A binder for this site on a DUF4440 domain-containing protein from a Saprospiraceae bacterium faces a mixed surface: β-strands on which aliphatic and aromatic side chains lie among polar and charged ones. Covering nonpolar groups is generally favorable, while stripping water from polar groups carries a cost unless they find new partners. All structures and binding outcomes here are computed, not measured.

Target sequence: MNTRLFYLIAIICFSLLSPASGQESDRVRTEIEDLLSMQSEAWNKGDIEGFMQTYWDQDELQFLSKSGPTFGYQNTLQNYYKRYPDRQSMGQLTFNVISLNKRSRKVYSLIGRYHLERVGIDNLEGYFLLILQKIRGHWKIVADSTH

Starting binder sequence: MSKKDLEKFLDKMEEYQENRYSKAIIEQQKGNKPSFDENYDGLTPEEVAFLKLEAIREQKKELK

Co-folded model of the target and the binder:
């Protein structure tokens, strides 16, 4: 009866127990959705470095792709440049959030779907799992598993 | 993209993260420590693997 309300039921239950908690959850969802929007906007302008600003700029950043693990912000950035060397290969990026779940006050997990619309070469699409952490007032992607 | 494709992604990520978590525990038991200092404010490899596993397993339950 009610699986379509997975997100809504969780919000309503928190509102009954803690109204401030429900408002915090809505604000965090908006902040994380804004982060994804900024990321796709940068990508769609051809700005891979702007896209990367949503990632935690540390050697401890974890990125897992079909090619295996990559550790560190700089290594991840280099792999993006290597895989997407021009505007045609970058295409137009859209995201769809499947679930966003609180793990702690400063840690959320996000499962989503991406689509790259490309002209003259095959489109790309797949799923990703992010761990997001609020670090010094800013949400950052600290781990990304994309397949 | 279909429900089956999402399940395949989740299964693959679960297998990977289970191996990572097990490896981290074995290294800890041997006395090998992560290369972070105690003032590190990020997540440890064990914490990241656990959080990913938790999210994966939760999503798989939603699909059933």
């Amino acid at each position: 009866m009610n699986t379509r309300l997975f997100y809504l039921i969780a919000i309503i239950c928190f509102s009954l127990l803690s109204p401030a908690s429900g408002q915090e959850s809505d604000r965090v969802r908006t902040e994380i959705e804004d982060l994804l929007s900024m990321q796709s906007e940068a990508w769609n302008k051809g700005d891979i470095e702007g896209f990367m600003q949503t990632y935690w700029d540390q050697d401890e950043l974890q990125f897992l792709s079909k090619s295996g693990p990559t550790f560190g912000y700089q290594n991840t950035l280099q792999n993006y440049y290597k895989r997407y060397p021009d505007r045609q290969s970058m295409g137009q990026l859209t995201f769809n959030v499947i679930s966003l779940n609180k793990r702690s006050r400063k840690v959320y997990s996000l499962i989503g779907r991406y689509h790259l619309e490309r002209v003259g070469i095959d489109n790309l699409e797949g799923y990703f799992l992010l761990i997001l952490q609020k670090i010094r007032g800013h949400w950052k992607i600290v781990a990304d598993s994309t397949h | 993209m279909s429900k089956k494709d999402l399940e395949k992604f989740l299964d693959k990520m679960e297998e990977y993260q289970e191996n990572r978590y097990s490896k981290a525990i074995i290294e800890q038991q041997k006395g090998n420590k992560p290369s972070f200092d105690e003032n590190y404010d990020g997540l440890t490899p064990e914490e990241v693997a656990f959080l990913k596993l938790e999210a994966i397993r939760e999503q798989k339950k939603e699909l059933k």

The 64-residue minibinder meets the target with two helices, the loop between them and its N-terminus. Each trial changes the binder and is compared with the current lead, the best design so far, beginning with the starting sequence.

## Trial 1

Q: How does Asp41→Phe/Leu51→Val, in the connecting loop and helix 2, fare?

A: It ranks far worse. In the current lead, Asp41 forms a salt bridge with target Arg136 and a backbone hydrogen bond to target Gln133, while Leu51 rests against target Arg103 and Ile131. The variant cannot be placed reliably, so its contacts offer no explanation.

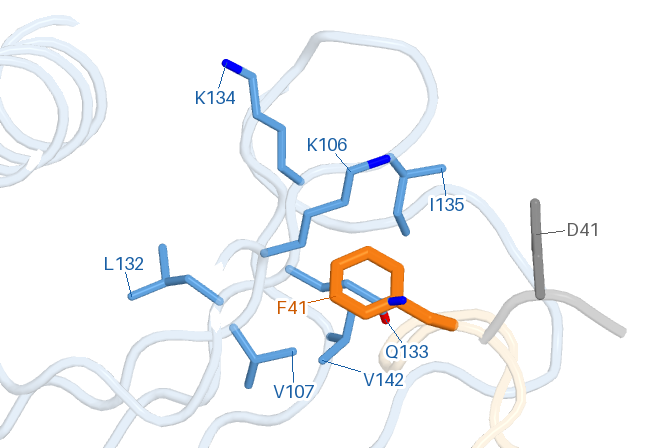
Asp41→Phe overlaid on the earlier pose near target Gln133 and Ile135, with the old side chain gray, the new one orange and target residues blue. Throughout, dashed lines are the polar contacts of just the one model drawn; only those that persist from model to model count as bonds in the text.

## Trial 2

Q: What follows from Lys52→Ser in helix 2?

A: It is predicted to improve binding and is carried forward. Lys52 lies across target Leu129 and Ile131 and hydrogen-bonds to target Ser145; serine only grazes the two nonpolar residues. Binder Arg20 gains a hydrogen bond to target Gln62, though helix 2 loses some packing. Removing a positive charge from a greasy patch may outweigh the lost contacts.

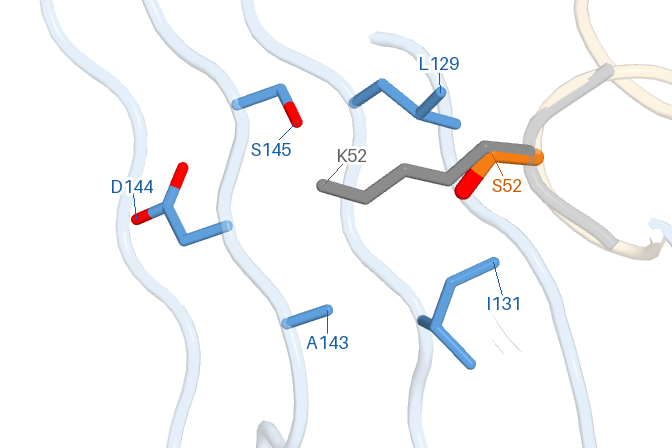
Lys52→Ser beside target Leu129, Ile131 and Ser145.

## Trial 3

Q: What does the charge reversal Glu58→Lys do in helix 2?

A: It is predicted to destabilize the complex, so Glu58 stays. A salt bridge with target Arg103 gives way to packing and a hydrogen bond with target Asn101. That probably repays too little, especially with a positive charge now near the arginine.

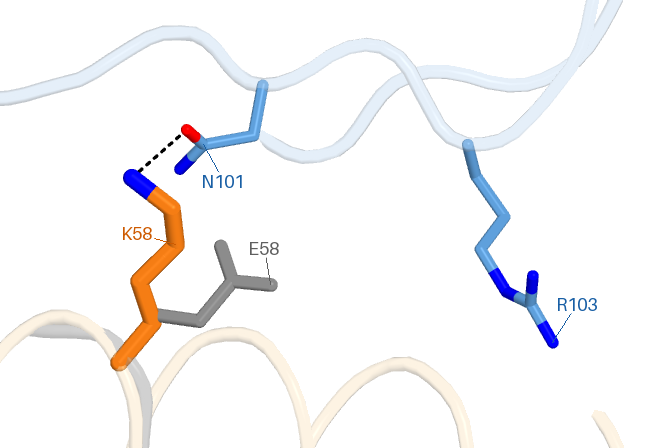
Glu58→Lys with target Asn101 and Arg103.

## Trial 4

Q: How does Leu10→Met/Tyr16→Asp in helix 1 compare?

A: It ranks worse and is dropped. Met10 meets target Ile111 more fully than leucine does, while position 16 leaves target Leu64 and hydrogen-bonds to target His147. The binder shifts, and its Ser2 loses a backbone hydrogen bond to target Tyr127. Losing aromatic cover over the leucine may contribute, but neither change is isolated.

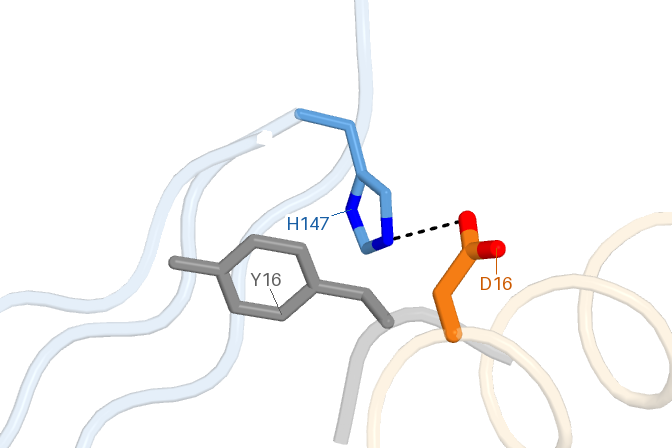
Tyr16→Asp near target His147, with the old binder overlaid on the new pose.

## Trial 5

Q: What happens with Ser52→Glu in helix 2?

A: Predicted binding is about the same, and Ser52 stays. Glutamate restores the contacts lysine makes, lying against target Leu129 and Ile131 and hydrogen-bonding to target Ser145. Since a long, negative side chain is tolerated, lysine's drawback is more likely its positive charge than its size.

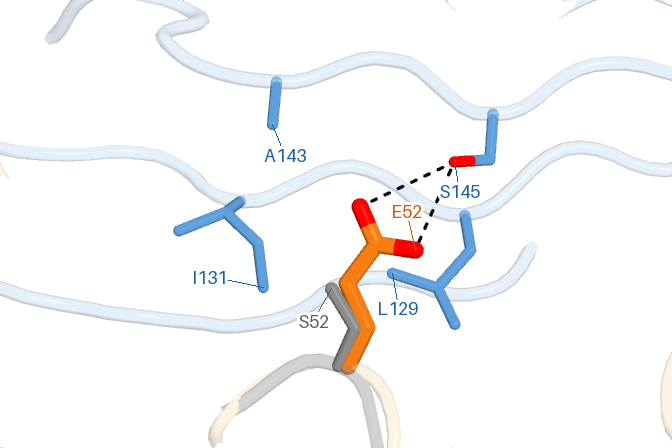
Ser52→Glu beside target Leu129, Ile131 and Ser145.

## Trial 6

Q: How does the loop respond to Asp41→His?

A: The ranking is essentially unchanged, and Asp41 is retained. Histidine gives up the salt bridge to target Arg136 and the backbone hydrogen bond to target Gln133, leaning instead on target Trp56. Ring packing may compensate, or those polar links may contribute little.

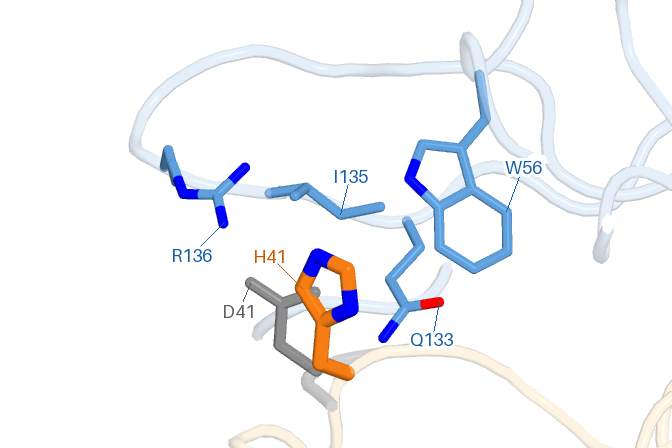
Asp41→His among target Trp56, Gln133 and Arg136.

## Trial 7

Q: What is the effect of Phe9→Leu/Met13→Tyr in helix 1?

A: It is predicted to impair binding severely. Phe9 spans target Tyr127, Phe128, Thr146 and His147, whereas leucine reaches only Tyr127 and His147. Tyr13 keeps methionine's contact with target Leu64 and adds hydrogen bonds to the target backbone at Ser145 and Thr146. These may fail to replace the broad phenyl ring, although tyrosine could itself be harmful.

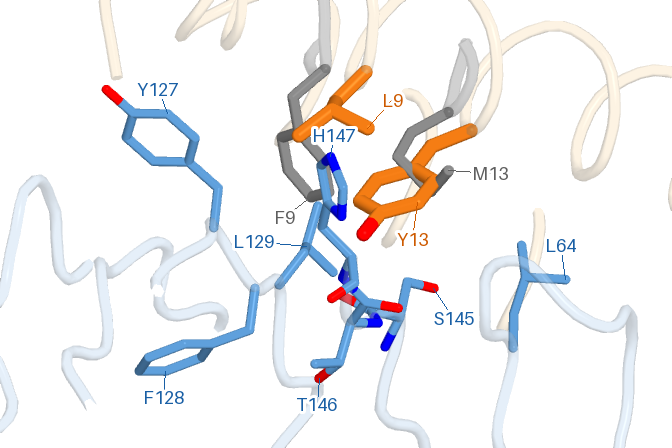
Phe9→Leu/Met13→Tyr with target Leu64, Tyr127, Ser145 and His147.

## Trial 8

Q: Where does Phe9→Ile/Ile56→Phe, one change in each helix, rank?

A: It ranks far below the current lead. Of Phe9's target partners, isoleucine keeps only Tyr127. Position 56 holds target Leu129 and adds target Ile111, but the binder moves and its Met1 loses much of its packing. An aromatic ring in helix 2 apparently cannot stand in for one in helix 1, though either change could cause the shift.

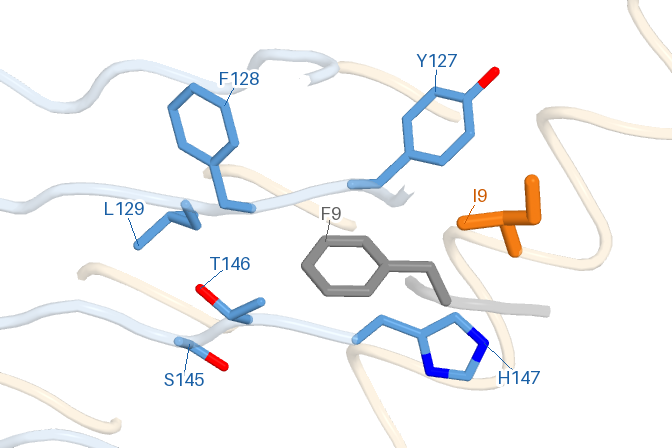
Phe9→Ile near target Tyr127, Phe128 and His147.

## Trial 9

Q: What comes of Phe9→Leu/Leu43→Tyr, in helix 1 and the loop?

A: The pair is expected to hurt greatly. It replaces the ring lying between target Tyr127 and His147, along with the leucine nestled against target Val107 and Gln133. No dependable bound arrangement emerges, so the new contacts and each change's share are unknown.

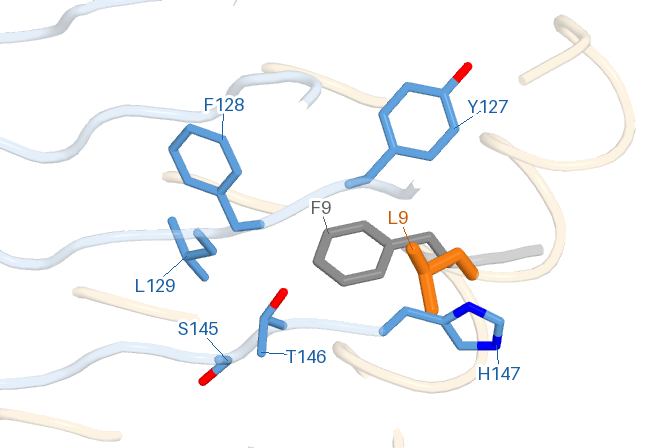
Phe9→Leu overlaid on the earlier pose near target Tyr127, Phe128 and His147.

## Trial 10

Q: How does Lys12→Leu/Pro45→Ser, in helices 1 and 2, perform?

A: It ranks about level and is not adopted. Either side chain at position 12 contacts target His147, and either at position 45 merely brushes target Gln62. Leucine may simply substitute for lysine's hydrocarbon stem.

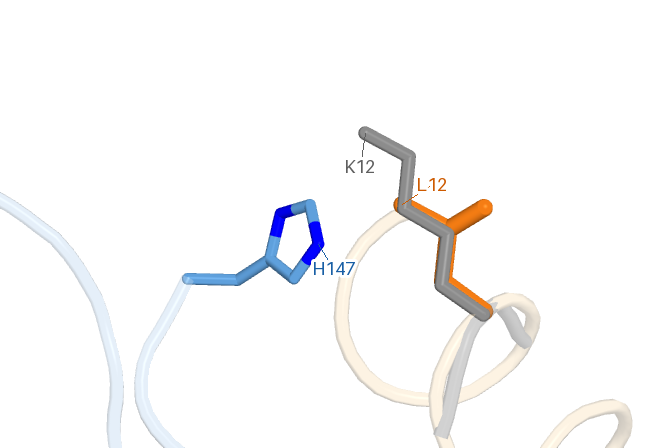
Lys12→Leu next to target His147.

## Trial 11

Q: What results from Leu6→Ala/Val48→Leu, in helices 1 and 2?

A: It is predicted to destabilize the complex markedly. Alanine keeps Leu6's contact with target Tyr127 but loses target Ile98, and binder Met1 sheds contacts too. Position 48 moves from target Gln62 to target Ile131 and Val142. A loosened N-terminal end is a plausible cause, though Leu48 may share responsibility.

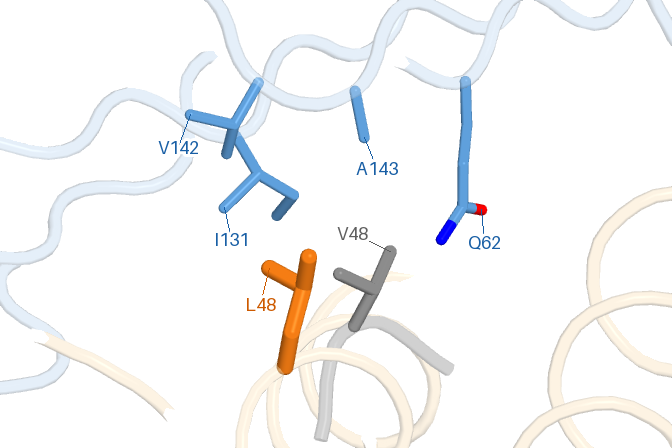
Val48→Leu among target Gln62, Ile131 and Val142.

## Trial 12

Q: How does Leu43→Tyr/Leu51→Phe, in the loop and helix 2, turn out?

A: It ranks far worse. Tyr43 retains target Val107 and Gln133, adding hydrogen bonds to target Ser104 and, through the backbone, Gln133. Position 51 extends from target Arg103 onto Ser104 and Val107, while binder Tyr40 loses target Glu60. The mostly richer contacts do not explain the result; two rings may crowd this corner.

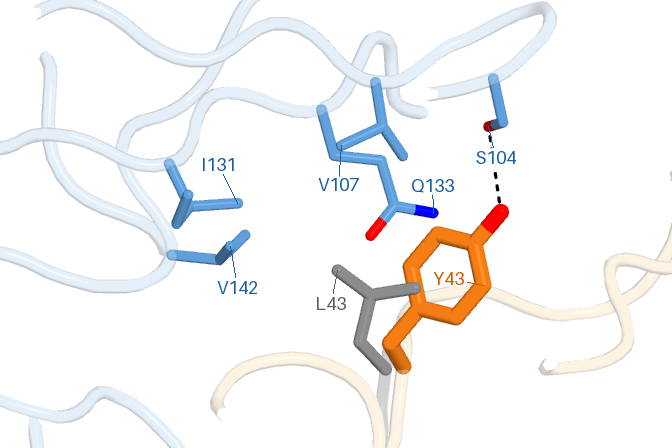
Leu43→Tyr beside target Ser104, Val107 and Gln133.

## Trial 13

Q: What about Leu43→Glu/Leu51→Met at the same positions?

A: A large loss of binding is predicted. Glu43 still touches target Val107 but trades packing against target Gln133 for a backbone hydrogen bond. Met51 reaches target Val107 as well as Arg103, and binder Asp41 loses its salt bridge. Placing a carboxylate against valine is probably costly, but methionine's part cannot be separated.

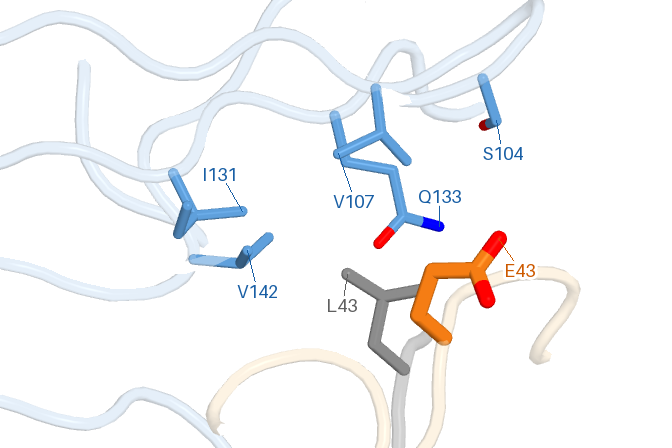
Leu43→Glu near target Val107 and Gln133.

## Trial 14

Q: What does Met13→Gln do in helix 1?

A: It is expected to make little difference, and Met13 remains. Methionine sits against target Leu64, whereas glutamine only skims target Leu64, Ser145 and Thr146. This suggests that methionine's packing adds little.

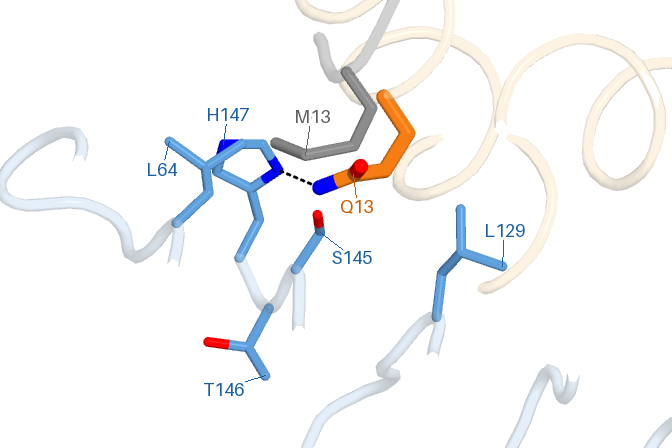
Met13→Gln with target Leu64, Ser145 and Thr146.

## Trial 15

Q: How does Leu6→Lys in helix 1 fare?

A: It is predicted to impair binding, so Leu6 stays. Lysine reaches the same target residues, Ile98 and Tyr127, but binder Ser2 loses its backbone hydrogen bond to that tyrosine. A charge likely suits this largely nonpolar spot poorly.

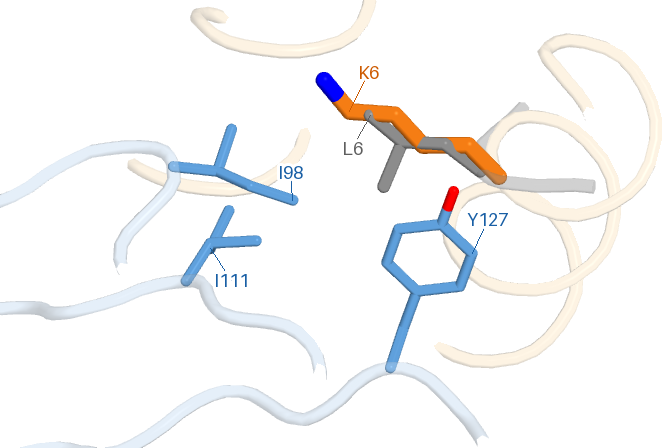
Leu6→Lys beside target Ile98 and Tyr127.

## Trial 16

Q: What follows from Gln17→Trp/Arg20→Glu in helix 1?

A: It is predicted to stabilize the complex and becomes the current lead. Gln17 hardly reaches target Ser145; tryptophan hydrogen-bonds to it and lies against target Gln62. Position 20 loses its hydrogen bond to that glutamine and has no lasting target contact, while binder Phe9 gains target Ser145. The indole, offering both a broad face and a hydrogen-bond donor, may be responsible, but neither change is tested alone.

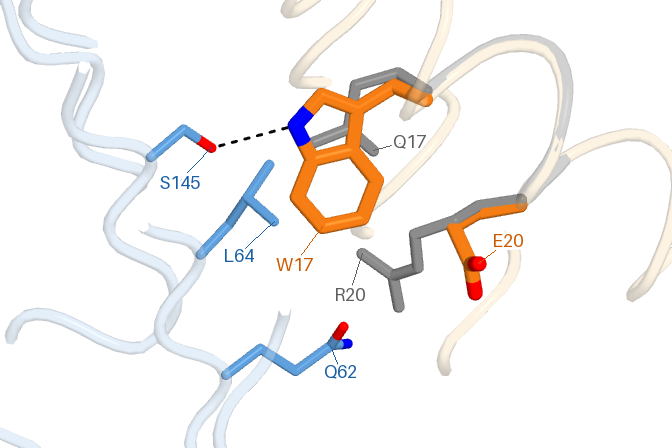
Gln17→Trp/Arg20→Glu with target Gln62, Leu64 and Ser145.

## What this target wants

The best design carries Gln17→Trp/Arg20→Glu/Lys52→Ser. It ranks far better than the start, and its interface is confidently predicted.

Final sequence: MSKKDLEKFLDKMEEYWENEYSKAIIEQQKGNKPSFDENYDGLTPEEVAFLSLEAIREQKKELK

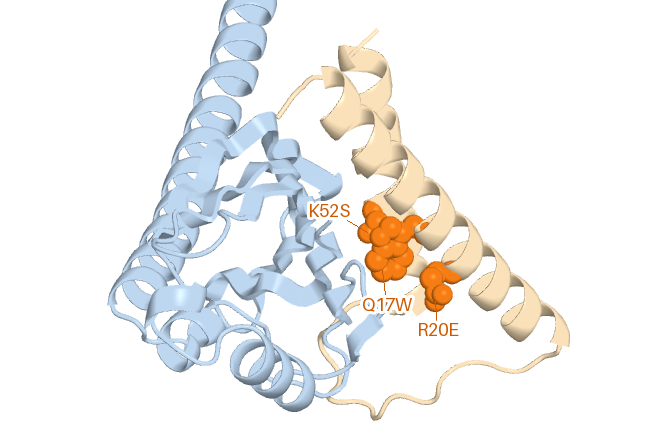
The final complex, with the target pale blue, the binder pale orange and side chains that differ from the start as orange spheres.

The predictions favor nonpolar side chains along binder helix 1: leucine at position 6 against target Ile98 and Tyr127, phenylalanine at 9 between target Tyr127 and His147, and probably tyrosine at 16 over target Leu64. They also favor binder Trp17 together with Glu20, and leucines at 43 and 51 beside target Val107 and Arg103. Except at position 6, this evidence comes from paired changes.

Single changes favor an acidic residue at binder position 58, facing target Arg103, and serine or glutamate at 52. Binder positions 12, 13, 41 and 45 each tolerate at least one alternative. The predictions discourage lysine at 6, 52 or 58, and combinations that remove the ring at 9, shorten position 6, or put bulk or charge at 43. Added contacts alone are no assurance of better predicted binding.